Side-chain choices in a minibinder against Q89AI5

How does a binder grip a surface made largely of leucine, isoleucine, alanine and glycine, with polar and charged groups scattered among them? Nonpolar side chains offer no hydrogen bonds, so much depends on matching their shape and excluding water. That is the problem posed by a mostly helical site on our target, the protein with UniProt accession Q89AI5.

The target sequence: MLKTILAFDTSMSVCSISLLHKNRKYNIQKECRNNHTLYLLPMIHEILKKNHVSLNEINIIATSKGPGSFSGVRIALAVAQGISLGLNLPHVISLSTILIMAEQVWNNHKISKVLAIITVNKTSVYWIQYSRNFHGLWIKKSKAIILNLSKALEKILSLKKQWALVGNGWDKFPKNILKKIFITNITFPNSKYIISLISANSIYQKKEVLHKIIPIYLNER

The starting design, a 106-residue minibinder: SDEIQELRDELQRLADRVEELSQKNFQLLKRISKGKLSPEIQDEIRQLAQLIRDLLQELQRLKERIDQLGSPDVRQLEDELKILLSEVEILKQVIQAMQWTTRTNS

Here is the predicted structure of the unmutated complex.
Amino acid sequence: MLKTILAFDTSMSVCSISLLHKNRKYNIQKECRNNHTLYLLPMIHEILKKNHVSLNEINIIATSKGPGSFSGVRIALAVAQGISLGLNLPHVISLSTILIMAEQVWNNHKISKVLAIITVNKTSVYWIQYSRNFHGLWIKKSKAIILNLSKALEKILSLKKQWALVGNGWDKFPKNILKKIFITNITFPNSKYIISLISANSIYQKKEVLHKIIPIYLNER
Amino acid sequence: SDEIQELRDELQRLADRVEELSQKNFQLLKRISKGKLSPEIQDEIRQLAQLIRDLLQELQRLKERIDQLGSPDVRQLEDELKILLSEVEILKQVIQAMQWTTRTNS
């Protein structure tokens, strides 16, 4: 049986919707800034209408669970809950924003070591490192931590291996220092790589009960 | 001084209603996970949608009262109100998405 997957992300400033239907992939994205609620449901309607896919054909809903914008992460989960309830789909796939960006690095550059730096506020960033194994699994290589900019810079300068940098926080650092790191220009997740993760390894196909999904927030985690 | 306390009391009353609404949404999620969308559940969805609309209206009126004071003494109230508005907006998204999918399927 062919899977029909509706995937979306609003964890950062860009809203993206992706649809896998009959082995074809579709994607739309839009700059939403802080207006995720105005755009997410209409964009889902648009991608389904344009591609002649009815709601009843969807058998998998997948979304990001963060880290990211406090309201943006929660909006994506809320819409996933509402659509899933209306379709009698009691489970969804929820994936880390970091893994979505990391899979884009793998798809575009075949680089298996990713450093994510995401802005928390003017003086601090969220930091996490992942490495992809030969089975397509992303393995944590650091704890998720919040660092002030000077400590984050010290850690960047102390890196001995080349890491592909993702996230929106790298602009806070001088570019001459970033030459020691592979710059990807991947600053936000794109939901098409949710579908790529699901295809890469069956562990990313694990479904979660809607009310048990715990979002990942930037402020203290 | 009495006006700030009245605003704090009203904010607490609305916070209790938001918590009640959140509990109703949680129970609705659990019930649908166990079965199908019954007429009873559809009635609950309509009731929640109305409660959300009423609560947003009350929160907006409270916001206007707090904004009119313009005092630094209400800063904590402003922060708490922002949190409540965000919570209710998230609940609204759940209900709107569910209503959209059930209306489209009918």
């Amino acid at each position: 049986m062919l899977k029909t997957i509706l995937a979306f992300d609003t964890s950062m400033s860009v809203c993206s919707i992706s649809l896998l239907h009959k082995n074809r992939k579709y994607n739309i994205q839009k700059e939403c800034r802080n207006n995720h609620t105005l755009y997410l449901l209409p964009m889902i309607h648009e991608i389904l209408k344009k591609n002649h896919v009815s709601l009843n054909e969807i058998n998998i809903i997948a979304t990001s669970k963060g880290p990211g914008s406090f309201s943006g992460v929660r909006i994506a989960l809320a819409v996933a809950q509402g659509i899933s309830l209306g379709l009698n789909l009691p489970h969804v796939i929820s994936l880390s924003t970091i893994l979505i960006m990391a899979e884009q690095v793998w798809n575009n550059h075949k680089i298996s070591k990713v450093l994510a730096i995401i802005t928390v506020n003017k003086t601090s960033v969220y930091w996490i490192q992942y490495s992809r194994n030969f089975h397509g699994l992303w393995i944590k290589k650091s704890k998720a931590i919040i660092l002030n900019l000077s400590k984050a810079l010290e850690k960047i300068l102390s890196l001995k291996k080349q890491w592909a940098l993702v996230g929106n926080g790298w602009d806070k650092f001088p570019k001459n220092i970033l030459k020691k790191i592979f710059i990807t220009n991947i600053t936000f997740p794109n939901s098409k790589y949710i579908i790529s993760l699901i295809s890469a390894n069956s562990i990313y196909q694990k479904k979660e009960v809607l009310h048990k999904i715990i979002p990942i927030y930037l402020n203290e985690r | 001084s009495d006006e700030i306390q009245e605003l704090r009391d009203e904010l607490q009353r609305l916070a209790d209603r938001v918590e009640e609404l959140s509990q109703k949404n949680f129970q609705l999620l659990k019930r649908i996970s166990k079965g199908k969308l019954s007429p009873e559940i559809q009635d609950e969805i309509r009731q929640l949608a109305q409660l959300i609309r009423d609560l947003l209206q009350e929160l907006q009126r409270l916001k206007e009262r707090i904004d009119q004071l313009g005092s630094p003494d209400v800063r904590q109230l402003e922060d708490e109100l922002k949190i409540l508005l965000s919570e209710v907006e998230i609940l609204k998204q759940v209900i709107q998405a569910m209503q959209w999918t059930t209306r489209t399927n009918s």

All structures and binding outcomes here are computed predictions, with nothing measured. The binder meets the target with helices 1 and 3, and each trial alters the template, meaning the best design so far.

Binder Thr101, on helix 3, rests against target Leu55, Ile83, Gly86 and Leu87. Does p.Thr101Ile raise predicted binding? It doesn't; it lowers it sharply. No reliable binding arrangement emerges. Isoleucine is more hydrophobic than threonine but also larger, and this spot probably lacks the room.

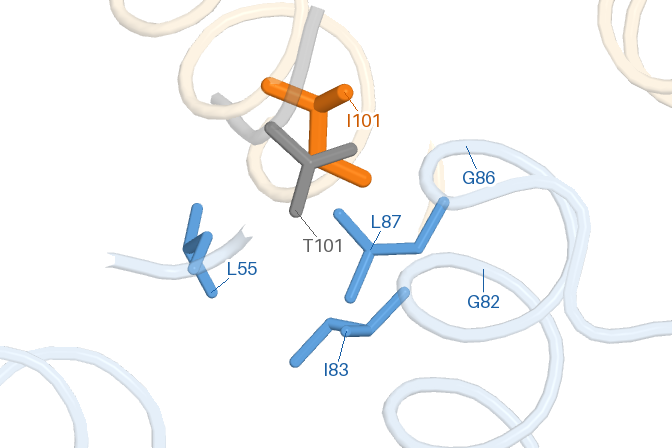
The p.Thr101Ile site with target Leu55, Gly82, Ile83, Gly86 and Leu87, showing the old side chain in gray, the new in orange and target residues in blue. Only one of the repeated predictions is pictured each time, with dashes for its possible hydrogen bonds; some don't hold up in repeat predictions, and the text doesn't count them.

Binder Leu29, on helix 1, touches target Gln81 and Leu85. Would p.Leu29Tyr make the binder better? Probably not; it looks unchanged, and leucine stays. The tyrosine contacts target Leu85 and Val209 and hydrogen-bonds to the Pro90 backbone. Other contacts appear with target Gly86 and Arg221, while binder Lys30 leaves target His211. Gains and losses may simply cancel.

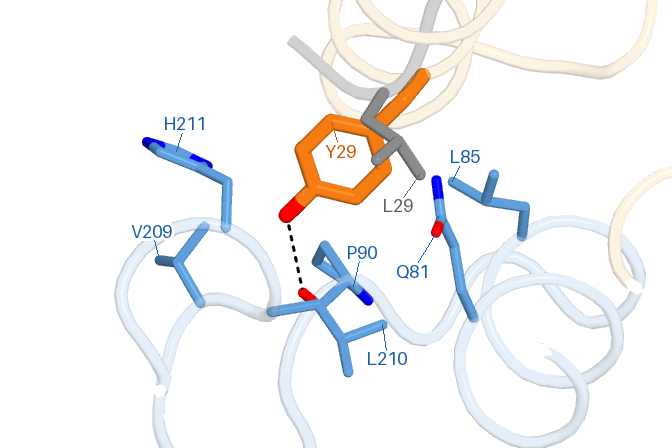
The p.Leu29Tyr site with target Gln81, Leu85, Pro90 and Val209.

Binder Ser22, on helix 1, has no consistent target partner. What is the net effect of p.Ser22Lys? A gain in predicted binding, so Lys22 enters the template. The lysine finds no consistent partner either, so contacts do not explain the gain.

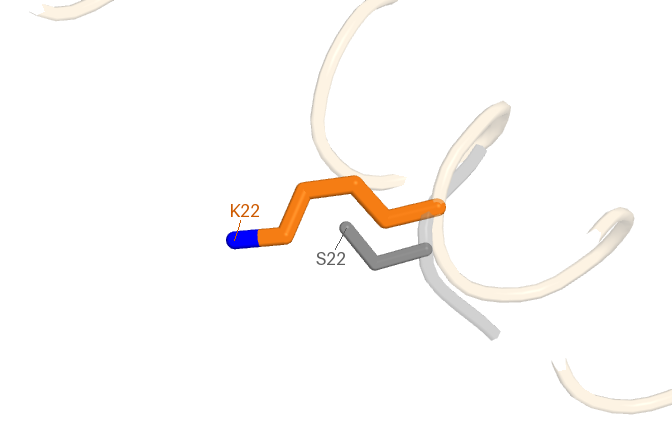
The p.Ser22Lys site, with no target residue near enough to draw.

Return to binder Thr101, beside target Leu55, Ile83, Gly86 and Leu87. Is the p.Thr101Tyr version a better binder than the template? No, it is predicted to be poorer. The binder docks differently, with the tyrosine against target Thr37 and Leu38, presumably because the ring cannot fit the original space.

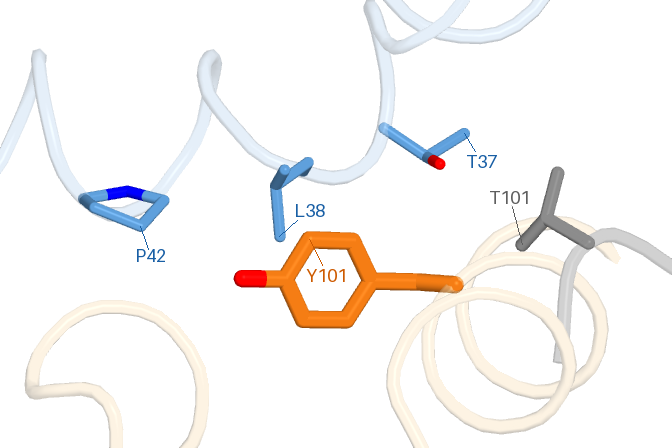
The p.Thr101Tyr site with target Thr37, Leu38 and Pro42, the old binder overlaid on the new pose.

Binder Trp100, on helix 3, spans target Leu41, Ile44, His45, Leu55 and Ile83. Does p.Trp100Thr raise binding? It doesn't; predicted binding falls steeply. The binder can no longer be placed with confidence. A small, partly polar threonine probably cannot replace the broad indole ring on this hydrophobic patch.

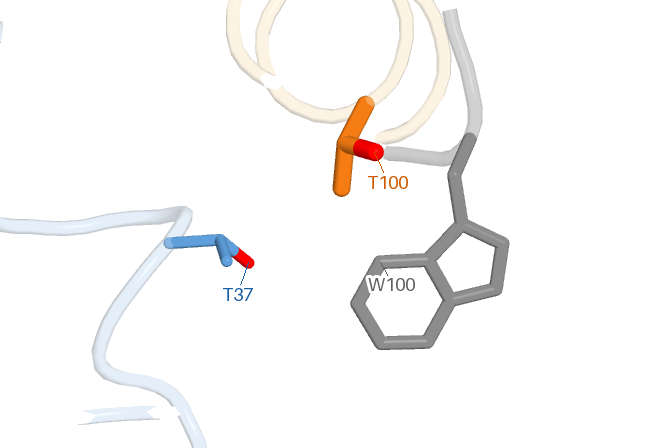
The p.Trp100Thr site with target Thr37, the old binder overlaid on the new pose.

The template still holds Thr101 against target Leu55, Ile83, Gly86 and Leu87. Would p.Thr101Ala make the binder better? Probably, yes, and Ala101 is carried forward. Alanine keeps all those neighbours except Leu55, while binder Ala97 now reaches target Val79 and binder Trp100 reaches target Leu48. A lone methyl group likely lets the helix settle closer, which fits the poor showing of isoleucine and tyrosine.

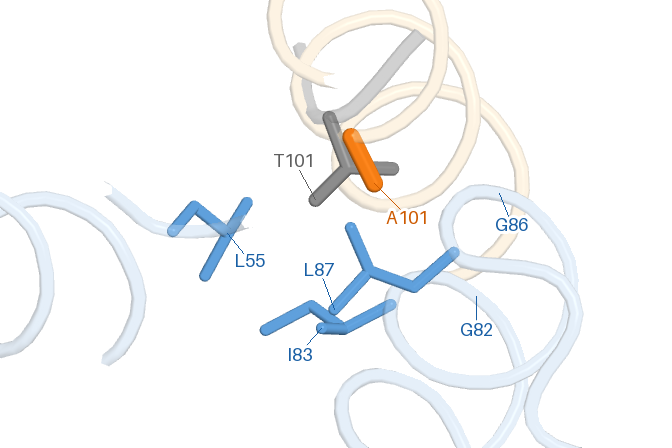
The p.Thr101Ala site with target Leu55, Ile83, Gly86 and Leu87.

On helix 3, binder Glu87 forms a salt bridge with target Arg74, and binder Thr104 touches target Leu55. What is the net effect of p.Glu87His + p.Thr104Gln? A loss in predicted binding. His87 only grazes the arginine. Gln104 keeps the leucine contact and adds a backbone hydrogen bond to target Asn56, and binder Val94 gains target Gln81. Losing the charge pair may outweigh these additions, but neither mutation is tested alone.

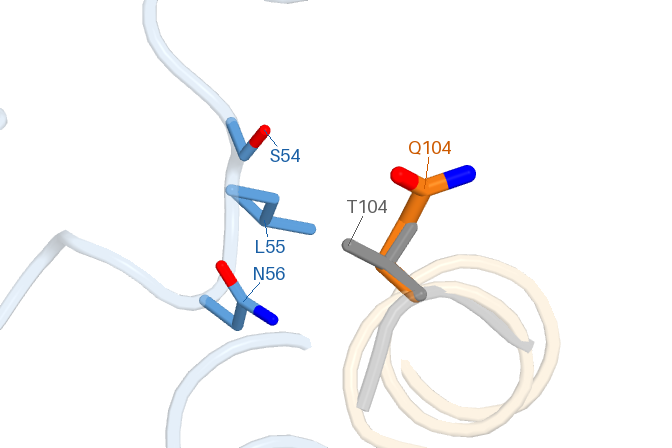
The p.Thr104Gln site with target Ser54, Leu55 and Asn56.

Also on helix 3, binder Val94 meets target Ala78, and binder Met98 lies over target Gly82 and Leu85. Is the p.Val94Leu + p.Met98Leu version better than the template? Yes, it is predicted to bind far better, and both leucines are kept. Leu94 covers target Ala78, Gln81 and Gly82, while Leu98 retains methionine's partners. Longer reach at 94 and a less flexible side chain at 98 could both help, though their shares cannot be separated.

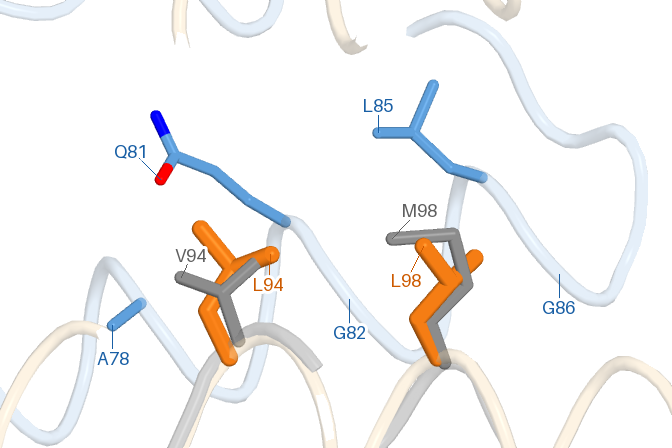
The p.Val94Leu + p.Met98Leu sites with target Ala78, Gln81, Gly82 and Leu85.

Binder Lys30, on helix 1, leans on target His211, and binder Gln96, on helix 3, brushes target Leu41. Does p.Lys30Asn + p.Gln96Leu raise binding? It doesn't; predicted binding is flat, and the template stands. Asn30 has no lasting contact, and Leu96 still only skims the same leucine. Both positions seem peripheral.

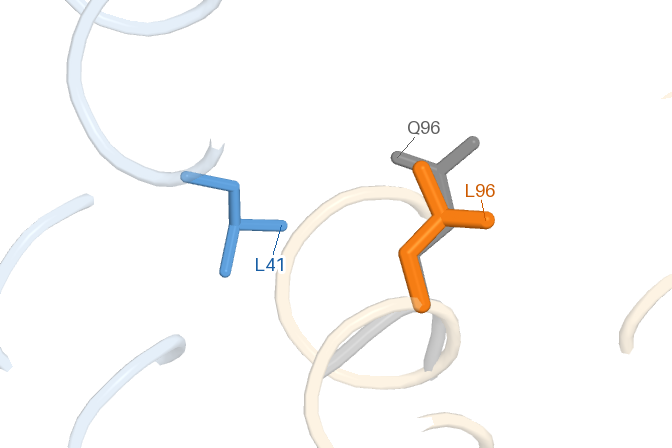
The p.Gln96Leu site with target Leu41.

Binder Ile90, on helix 3, lies against target Arg74, and binder Ala101 nestles among target Ile83, Gly86 and Leu87. Would p.Ile90Gly + p.Ala101Leu make the binder better? Probably not; it looks far worse. The model yields no trustworthy complex. Glycine removes packing surface and tends to loosen helices, while leucine probably crowds position 101; either could be responsible.

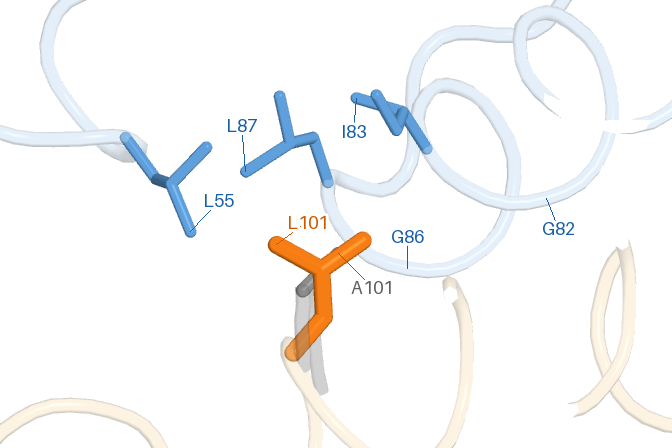
The p.Ala101Leu site with target Leu55, Ile83, Gly86 and Leu87.

Binder Lys30 touches target His211, and binder Trp100 now covers target Leu41, Ile44, His45, Leu48 and Leu55. What is the net effect of p.Lys30Glu + p.Trp100Ser? A large loss in predicted binding. The binder sits differently, with Glu30 against target Leu55 and Ser100 lacking a regular partner. The earlier threonine result points to the missing ring, although the charge reversal may contribute.

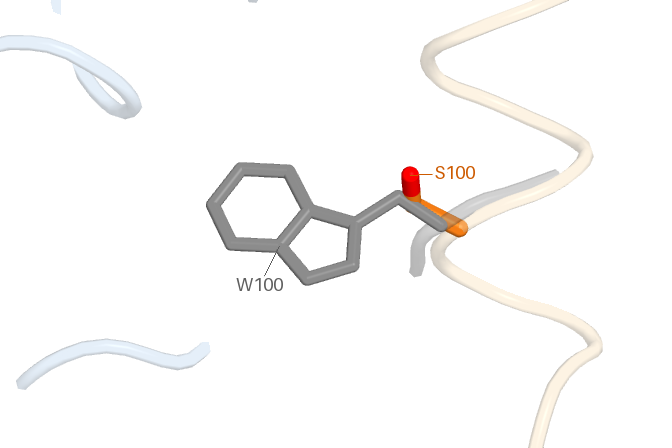
The p.Trp100Ser site, the old binder overlaid on the new pose, with no target residue near enough to draw.

On helix 1, binder Asn25 makes no lasting contact, while Lys30 still meets target His211. Is the p.Asn25Ile + p.Lys30Gln version a better binder? Yes, by a slight predicted margin, and it becomes the template. Neither new residue engages the target consistently. Binder Lys22 gains target Leu218, but binder Glu87 loses its salt bridge to target Arg74, and binder Leu94 loses target Gly82. These shifts offer no clear explanation.

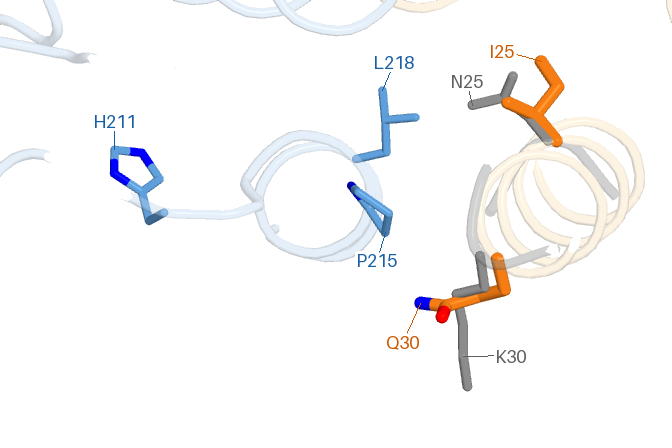
The p.Asn25Ile + p.Lys30Gln sites with target His211, Pro215 and Leu218.

Binder Ala97, on helix 3, fits against target Val79 and Gly82. Does p.Ala97Gly raise predicted binding? It doesn't; it lowers it. Glycine makes only glancing contact with target Leu41, Gly82 and Ile83. Elsewhere, binder Glu19 approaches the like-charged target Glu220, binder Lys22 trades target Leu218 for Ile216, and binder Asn105 loses target Leu87. Alanine's methyl probably both fills a small gap and steadies the helix.

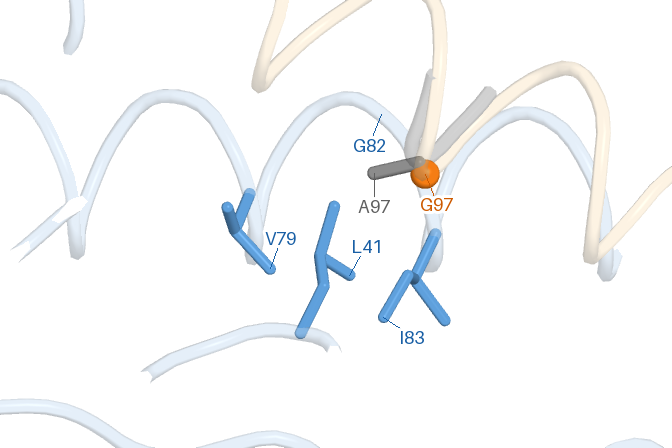
The p.Ala97Gly site with target Leu41, Val79, Gly82 and Ile83.

Binder Ile90 still rests on target Arg74. Would p.Ile90Asp make the binder better? Probably not; it looks far worse. No dependable docking is found. Although aspartate can pair with arginine, this position seems to need nonpolar bulk or better helix support, a reading that also fits the glycine variant.

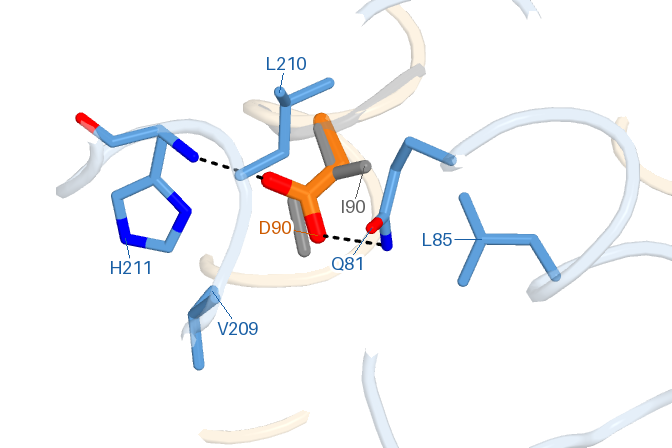
The p.Ile90Asp site with target Gln81, Leu85, Val209, Leu210 and His211, the old binder overlaid on the new pose.

The best design of the series carries p.Ser22Lys + p.Asn25Ile + p.Lys30Gln + p.Val94Leu + p.Met98Leu + p.Thr101Ala. Its interface is modelled with confidence, and it is predicted to bind far better than the start.

Its sequence: SDEIQELRDELQRLADRVEELKQKIFQLLQRISKGKLSPEIQDEIRQLAQLIRDLLQELQRLKERIDQLGSPDVRQLEDELKILLSEVEILKQLIQALQWATRTNS

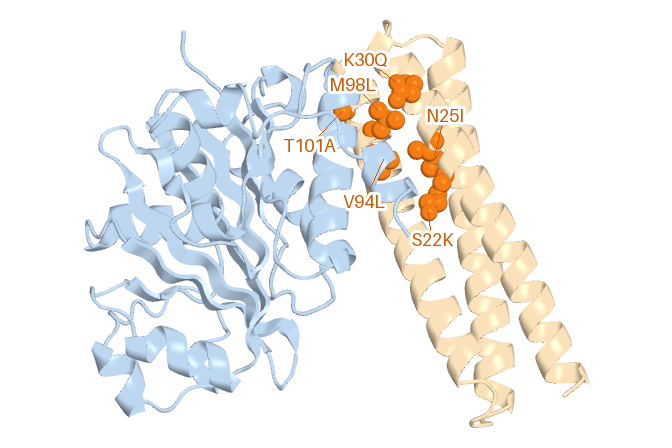
The whole final complex, with the target pale blue, the binder pale orange and side chains that differ from the start as orange spheres.

So what does this target want? The predictions favor a hydrophobic face on binder helix 3, with each side chain sized to its place. That means tryptophan at 100 for the patch around target Leu41 and Leu55, alanines at 97 and 101 opposite target Gly82 and Gly86, the leucine pair at 94 and 98 along target Ala78 to Leu85, and isoleucine at 90 against target Arg74.

Helix 1 adds support, with binder Leu29 and Ile32 on target Leu85 and binder Phe26 on target Pro215. Lysine is favored over serine at 22, while position 30 appears tolerant. The predictions argue against shrinking Trp100, enlarging position 101, removing the methyl at 97, or putting aspartate at 90, even with an arginine next door.